# Antibody Fv replacements against the RsbRD N-terminal domain-containing protein

The target was the bacterial RsbT co-antagonist protein RsbRD N-terminal domain-containing protein.

Target sequence: MNQKKFKKLFEEHRDKILEAWNKISDNDMRFIDGDIEKFLEKTSKLYQIPREIILRELDAVQKNIDEGIETDFASRLDPTE

Starting Fv, with heavy (HC) and light (LC) chains each numbered sequentially: VH: QVQLVQSGAEVKKPGSSVKVSCKASGGKIVYSRISWVRQAPGQGLEWMGWINQFYGLLNYAQKFQGRVIITADESSNTAYMELNSLKSEDTAVYYCAKYAARPVPDEGGRKYEYTRIWGQGTMVTVSS VL: DIVLTQTPLSLPVSLGDQASISCRSSQSLETSDGIHFLHWYLQKPGQSPKLLIYKVSNLASGVPDRFSGSGSGTDFTLKISRVEAEDLGVYFCSQATRQGRETFGAGTKLELK

This is the structural model for those sequences.
Amino acid sequence: MNQKKFKKLFEEHRDKILEAWNKISDNDMRFIDGDIEKFLEKTSKLYQIPREIILRELDAVQKNIDEGIETDFASRLDPTE
Amino acid sequence: QVQLVQSGAEVKKPGSSVKVSCKASGGKIVYSRISWVRQAPGQGLEWMGWINQFYGLLNYAQKFQGRVIITADESSNTAYMELNSLKSEDTAVYYCAKYAARPVPDEGGRKYEYTRIWGQGTMVTVSS
Amino acid sequence: DIVLTQTPLSLPVSLGDQASISCRSSQSLETSDGIHFLHWYLQKPGQSPKLLIYKVSNLASGVPDRFSGSGSGTDFTLKISRVEAEDLGVYFCSQATRQGRETFGAGTKLELK
């Protein structure tokens, strides 16, 4: 996942991003504005997950969109720690 | 929405093993935490463990540590629970389950409702 | 292990009654973020459990608003404002506070008088 691919994902599949990272607010989305580095910083802080894990999640979201499949991170309802 | 379909009922002898399958449709199982919960006849619910293969995470209840093996297979979109060294007290219905979320209208435009999707259950009877 | 104690174990009601079920935890379920991973399920005969309420007070998808949940720390309550026939069955509380490791209460059977 690079900046160009993320900007396209952000603009075309906003709902998929918000479904996968549902702690992101509308104000956060305005701040991010298609910038992958802002997205990684914001989500890593909100979820307390390393940036490389967020990147893997982004790659999975993109892959599943390309395959017409929902990516469901609802498993975060209960804690891992 | 995702559905979970489990393998059929089994009758086992003490000391043997059982492997129950849980096939997902409508979503990929490897991205989900798949939990295994059992219920003995007339009894309550007992958690056995969970797997989230995407993160490489696995967690077993202490009671089943050393006897239970939980796995997931991406190609078949199926999770498995294997219970070894079966005893008569292992007679139960075995369930797989996962959470699901959907967006709902709210101030700010994003609130998520959760539900839990359960397999239909697999009866495992352990008798001599 | 965190033990959940439900009371009552059996709750006879008439349709239209209010019902109240208690769940008490052997230790606090509050995490550092102030979140309680305390959930409620309904199981009807011959069916898989159904999530009703998650994290104390949030209604699960498709659950009517006659259901409500409250509590904090070690004491939690499920309420049904007006019992309907479809509400009959066994209610379980559960917790997943540490590492998503779950324990369940013994259940409360909601049944007609």

All structures and effects on binding were estimates from a structure prediction model, and none was measured.

## HC F54H/Y99M

HC F54H/Y99M was predicted to be unfavorable for binding. HC Phe54 had rested against target Arg56, Glu57, Ala60 and Phe73, while HC Tyr99 had hydrogen-bonded to target Asp78, a bond methionine could not donate. The mutant could not be placed reliably, so its contacts were unknown. The starting design remained the running best.

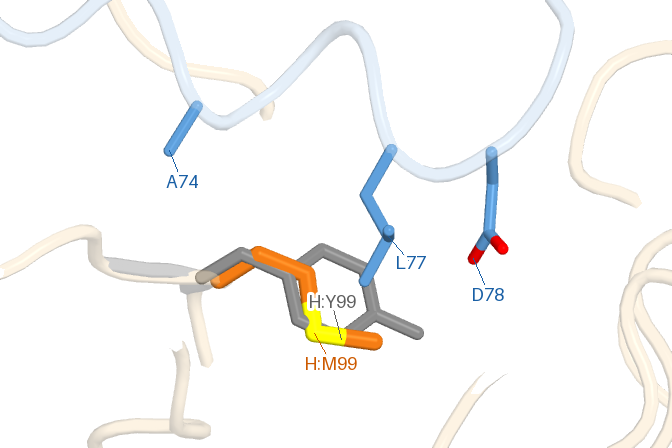
HC Y99M, overlaid on the earlier pose near target Ala74, Leu77 and Asp78, with the old side chain gray, the new one orange and target residues blue. Dashes in these pictures mark polar contacts in a single prediction; some don't hold up in repeat predictions, and the text doesn't count them.

## HC S32Y/A100R

With HC S32Y/A100R, modelled binding improved over the running best. Both small residues had only grazed the target. HC Tyr32 in CDR-H1 now leaned on target Asp72, and HC Arg100 in CDR-H3 formed a salt bridge with target Glu70. Longer reach and complementary charge probably suited this acidic loop. Both replacements were carried forward.

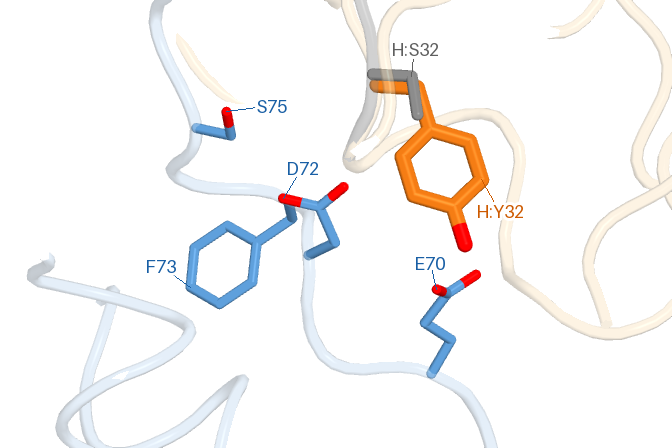
HC S32Y beside target Glu70, Asp72, Phe73 and Ser75.

## HC Y55E/LC Q99Y

The HC Y55E/LC Q99Y mutant was expected to bind far less avidly than the running best. HC Tyr55 in CDR-H2 had covered target Ile53 and hydrogen-bonded to target Glu57 and Arg76, whereas LC Gln99 had made little contact. No dependable pose emerged, but losing the tyrosine seemed the likelier cause. The pair was dropped.

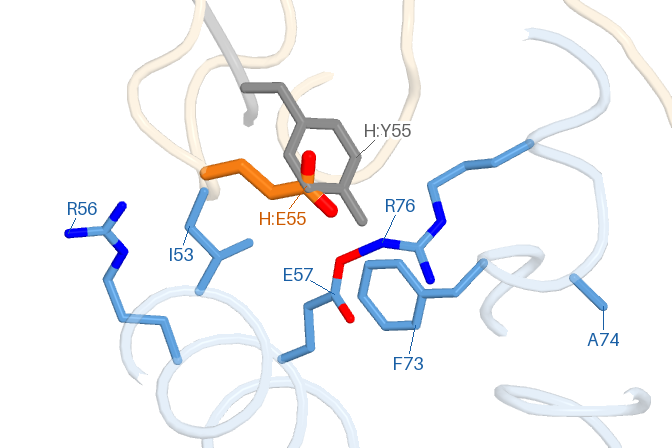
HC Y55E near target Ile53, Glu57 and Arg76.

## HC A101R/P103L

The model suggested that HC A101R/P103L left affinity much higher than before. HC Arg101 kept the alanine's backbone hydrogen bond to target Asp72, added bonds to the backbone of target Glu19 and Ala20, and lay against Asn22 and Ala74. HC Pro103 had touched only target Glu19; leucine spanned target Asp15, Leu18 and Glu19 and bonded to Glu19 through its own backbone, plausibly using the amide hydrogen that proline lacks.

These gains apparently outweighed a lost bond from HC Arg110 to the target Ile24 backbone. Both replacements joined the running best.

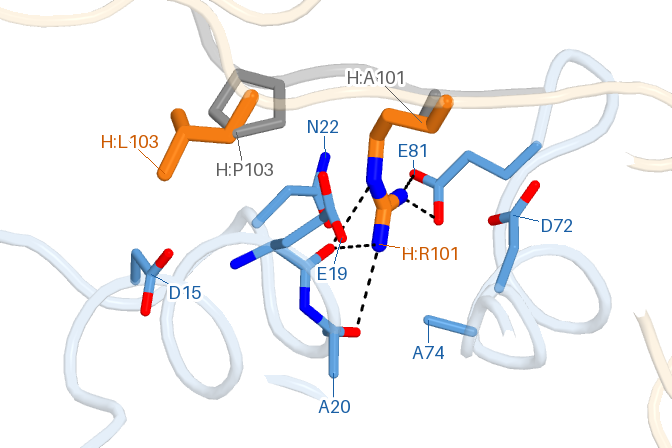
HC A101R/P103L with target Asp15, Glu19, Ala20, Asn22 and Asp72.

## HC G26V/Y55E

HC G26V/Y55E was predicted to strongly disfavor complex formation. HC position 26 stayed peripheral. HC Glu55 still touched target Ile53 and gained a salt bridge with target Arg76, but put a negative charge beside target Glu57, the tyrosine's former hydrogen-bond partner. Repulsion and loss of the ring probably cost more than the bridge returned. Neither replacement was kept.

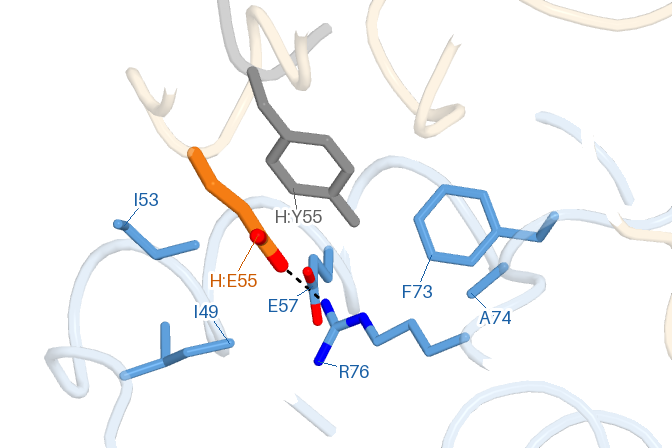
HC Y55E among target Ile49, Ile53, Glu57 and Arg76.

## HC Y55N/Y99W/L103Q

The computed effect of HC Y55N/Y99W/L103Q was very unfavorable for binding. Polar amides replaced HC Tyr55 and Leu103, which had covered target Ile53 and Leu18, respectively, and a larger ring replaced HC Tyr99 beside target Pro79 and Thr80. Lost hydrophobic contact was a plausible cause, but the pose was too uncertain to tell. The mutant was discarded.

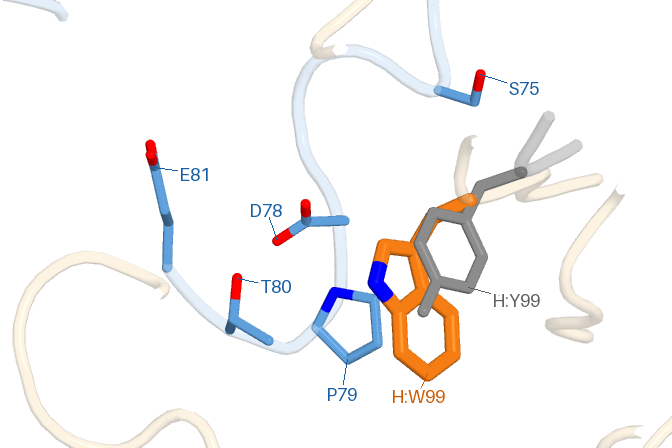
HC Y99W near target Asp78, Pro79 and Thr80.

## HC Y32K/R110K

With HC Y32K/R110K, predicted binding deteriorated versus the running best. HC Lys32 gained a salt bridge with target Asp72, but HC Lys98 lost its own, so the aspartate merely changed partners. HC Lys110 bonded to the backbone of target Asn22 and Ile24, giving up arginine's contact with target Leu18 and bridge to Asp26. These apparently poor trades were not retained.

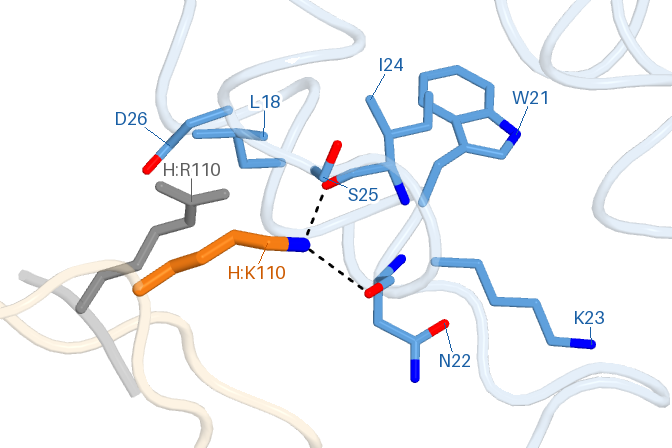
HC R110K with target Leu18, Asn22, Ile24 and Asp26.

## HC G27Y/Y99L

The HC G27Y/Y99L mutant was expected to bind less avidly than the running best. HC Tyr27 found no lasting partner, and HC position 99 shifted from target Pro79 and Thr80 to Asp78 and Pro79. Target Asp72 gained contacts with HC Tyr32 and Arg101 but lost its bridge to HC Lys98. These mixed changes gave no clear explanation, and the running best stood.

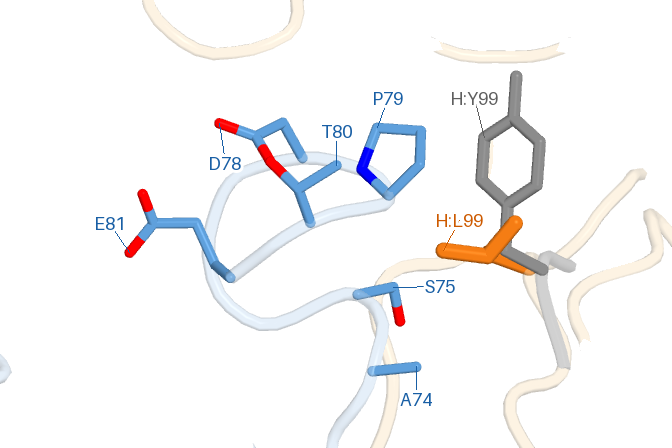
HC Y99L beside target Asp78, Pro79 and Thr80.

## HC R100Y/R102K

The model suggested that HC R100Y/R102K left affinity lower than before. HC Tyr100 exchanged the salt bridge to target Glu70 for a hydrogen bond and packing, while HC position 102 still only brushed target Glu19. HC Arg101 also lost its backbone bond to target Asp72. The acidic loop seemed to prefer a charged partner, and both arginines stayed.

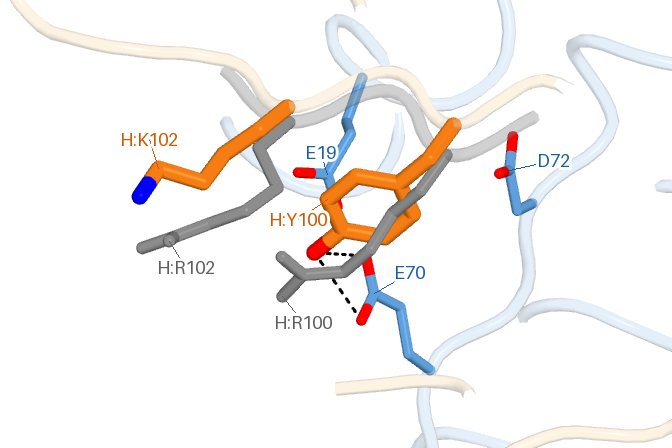
HC R100Y/R102K with target Glu19, Glu70 and Asp72.

## HC F54P/L103T/Y114S

In the prediction, HC F54P/L103T/Y114S heavily disfavored complex formation. HC Pro54 kept the backbone bond to target Arg56 but lost phenylalanine's packing along that helix. HC Thr103 no longer covered target Asp15, and HC Ser114 lost tyrosine's bond to target Asn22 and packing against Thr80 and Glu81. Three smaller side chains probably buried too little surface, and none was kept.

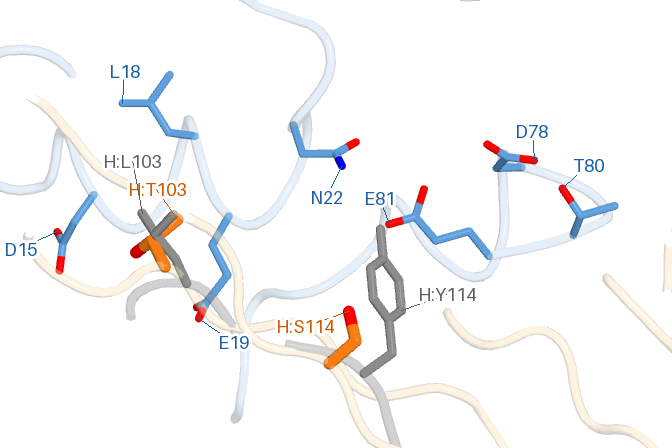
HC L103T/Y114S with target Asp15, Leu18, Asn22 and Glu81.

## HC Y31D/R33F/Y55V

HC Y31D/R33F/Y55V was computed to be highly unfavorable for binding. HC Asp31 touched target Phe73 instead of Ala60 and Asn64. HC Phe33 lay against target Arg76, Asp78 and Pro79 but lacked arginine's bond to the target backbone, and HC Val55 scarcely reached the target. Removing two tyrosines from the target helix likely outweighed gains elsewhere, including a bridge from LC Lys55 to target Glu81. The mutant was set aside.

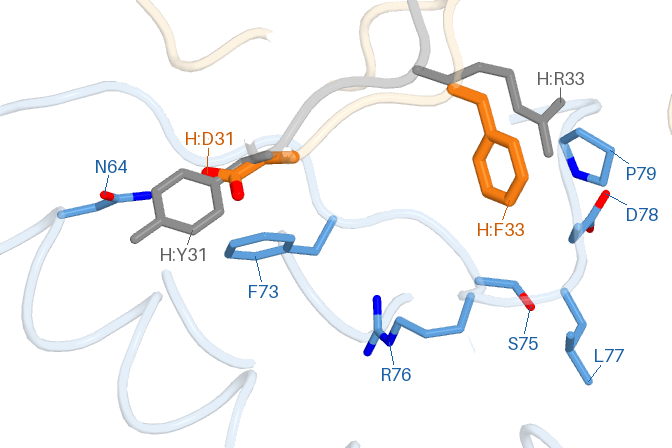
HC Y31D/R33F with target Asn64, Phe73, Arg76 and Pro79.

## HC G26S/Y99S

With HC G26S/Y99S, modelled binding fell below that of the running best. HC Ser26 made no stable contact, and HC Ser99 appeared too short to replace tyrosine against target Pro79 and Thr80. The backbone bond from HC Arg101 to target Asp72 also disappeared. Neither replacement went forward.

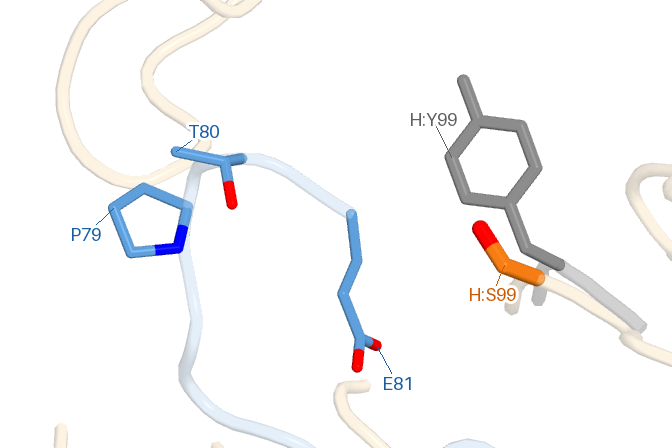
HC Y99S near target Pro79, Thr80 and Glu81.

## HC Y99W/LC Y54G

The HC Y99W/LC Y54G mutant was expected to bind about as well as the running best. HC Trp99 left target Pro79 and Thr80 and only skimmed Asp72, Ala74 and Ser75. LC Gly54, in the framework, lost tyrosine's contact with target Thr80. The contacts did not explain why these losses were tolerated. The running best was unchanged.

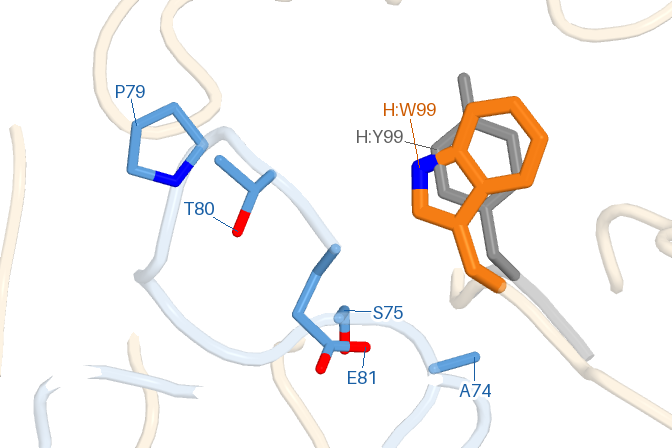
HC Y99W with target Ala74, Ser75, Pro79 and Thr80.

## HC K28S/HC N52I/LC F37Y

HC K28S/HC N52I/LC F37Y was predicted to favor complex formation. HC Ser28 gave up a salt bridge with target Glu67 but removed a positive charge near target Lys63. HC Ile52 settled against target Ala74, whereas asparagine had hardly engaged the target, and LC Tyr37 extended the ring's contact from target Pro79 to Asp78 as well.

New backbone hydrogen bonds joined HC Val2 and Gly26 to target Glu70, and HC Tyr31 to target Ala74, although HC Phe54 left target Ala60. No single replacement could be credited, and all three were carried forward.

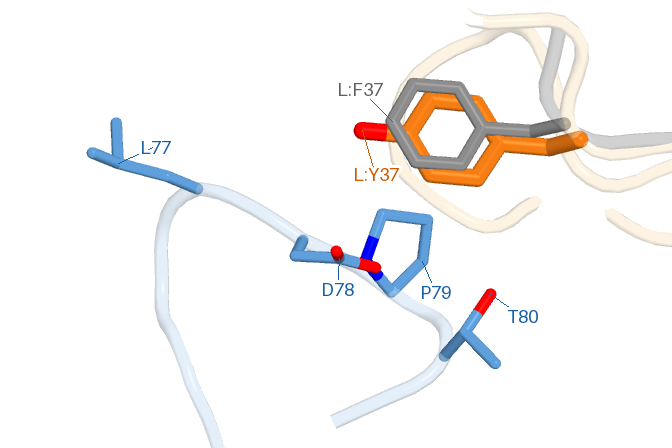
LC F37Y beside target Leu77, Asp78, Pro79 and Thr80.

## HC G26S/Y31T/L103F

The model suggested that HC G26S/Y31T/L103F left affinity far lower than before. HC Ser26 and Val2 both lost their bonds to target Glu70, perhaps because that arrangement needed glycine's flexibility. HC Thr31 retained target Phe73 and Ala74 but lost Ala60 and Asn64. HC Phe103 reproduced leucine's contacts, making the CDR-H1 changes the likelier cause. None was kept.

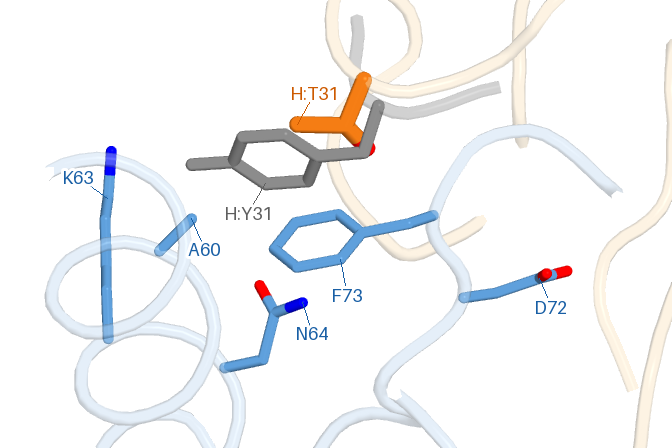
HC Y31T near target Ala60, Asn64 and Phe73.

## Final design and what the target favored

The overall best carried HC K28S/S32Y/N52I/A100R/A101R/P103L and LC F37Y. Its interface was confidently modelled, and it was predicted to bind far better than the start.

Final sequence: VH: QVQLVQSGAEVKKPGSSVKVSCKASGGSIVYYRISWVRQAPGQGLEWMGWIIQFYGLLNYAQKFQGRVIITADESSNTAYMELNSLKSEDTAVYYCAKYRRRLVPDEGGRKYEYTRIWGQGTMVTVSS VL: DIVLTQTPLSLPVSLGDQASISCRSSQSLETSDGIHYLHWYLQKPGQSPKLLIYKVSNLASGVPDRFSGSGSGTDFTLKISRVEAEDLGVYFCSQATRQGRETFGAGTKLELK

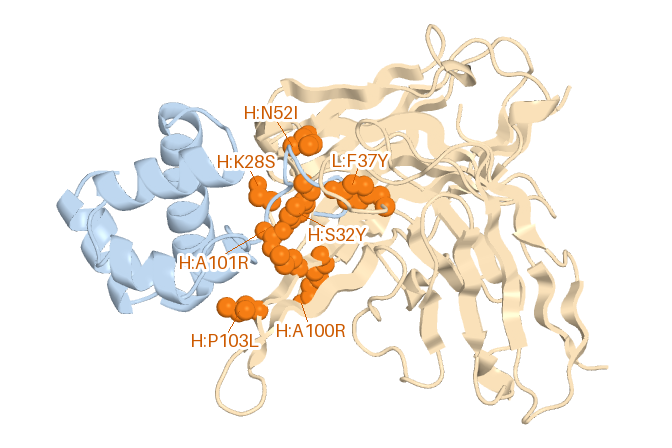
The whole final complex, with the target pale blue, the binder pale orange and side chains differing from the start as orange spheres.

The predictions favored positive CDR-H3 side chains facing target acids: HC Lys98 at Asp72, HC Arg100 at Glu70, HC Arg110 at Asp26, and HC Arg101 at Glu81 and several backbone groups. They also favored hydrophobic HC Leu103 on the helix around target Leu18, and aromatic HC Tyr31, Phe54 and Tyr55 along target Ile53 to Asn64. HC Tyr114 and LC Tyr37 supplied rings against the target's tail, while HC Gly26 bonded to target Glu70.

The predictions argued against shrinking these aromatics or placing an acid beside target Glu57. Every mutant replacing HC Tyr55 or Leu103 fared far worse. HC position 99 seemed to prefer a large ring, as tryptophan was tolerated in one mutant and smaller residues in none. Because replacements always came in groups, these preferences for individual positions remained inferences.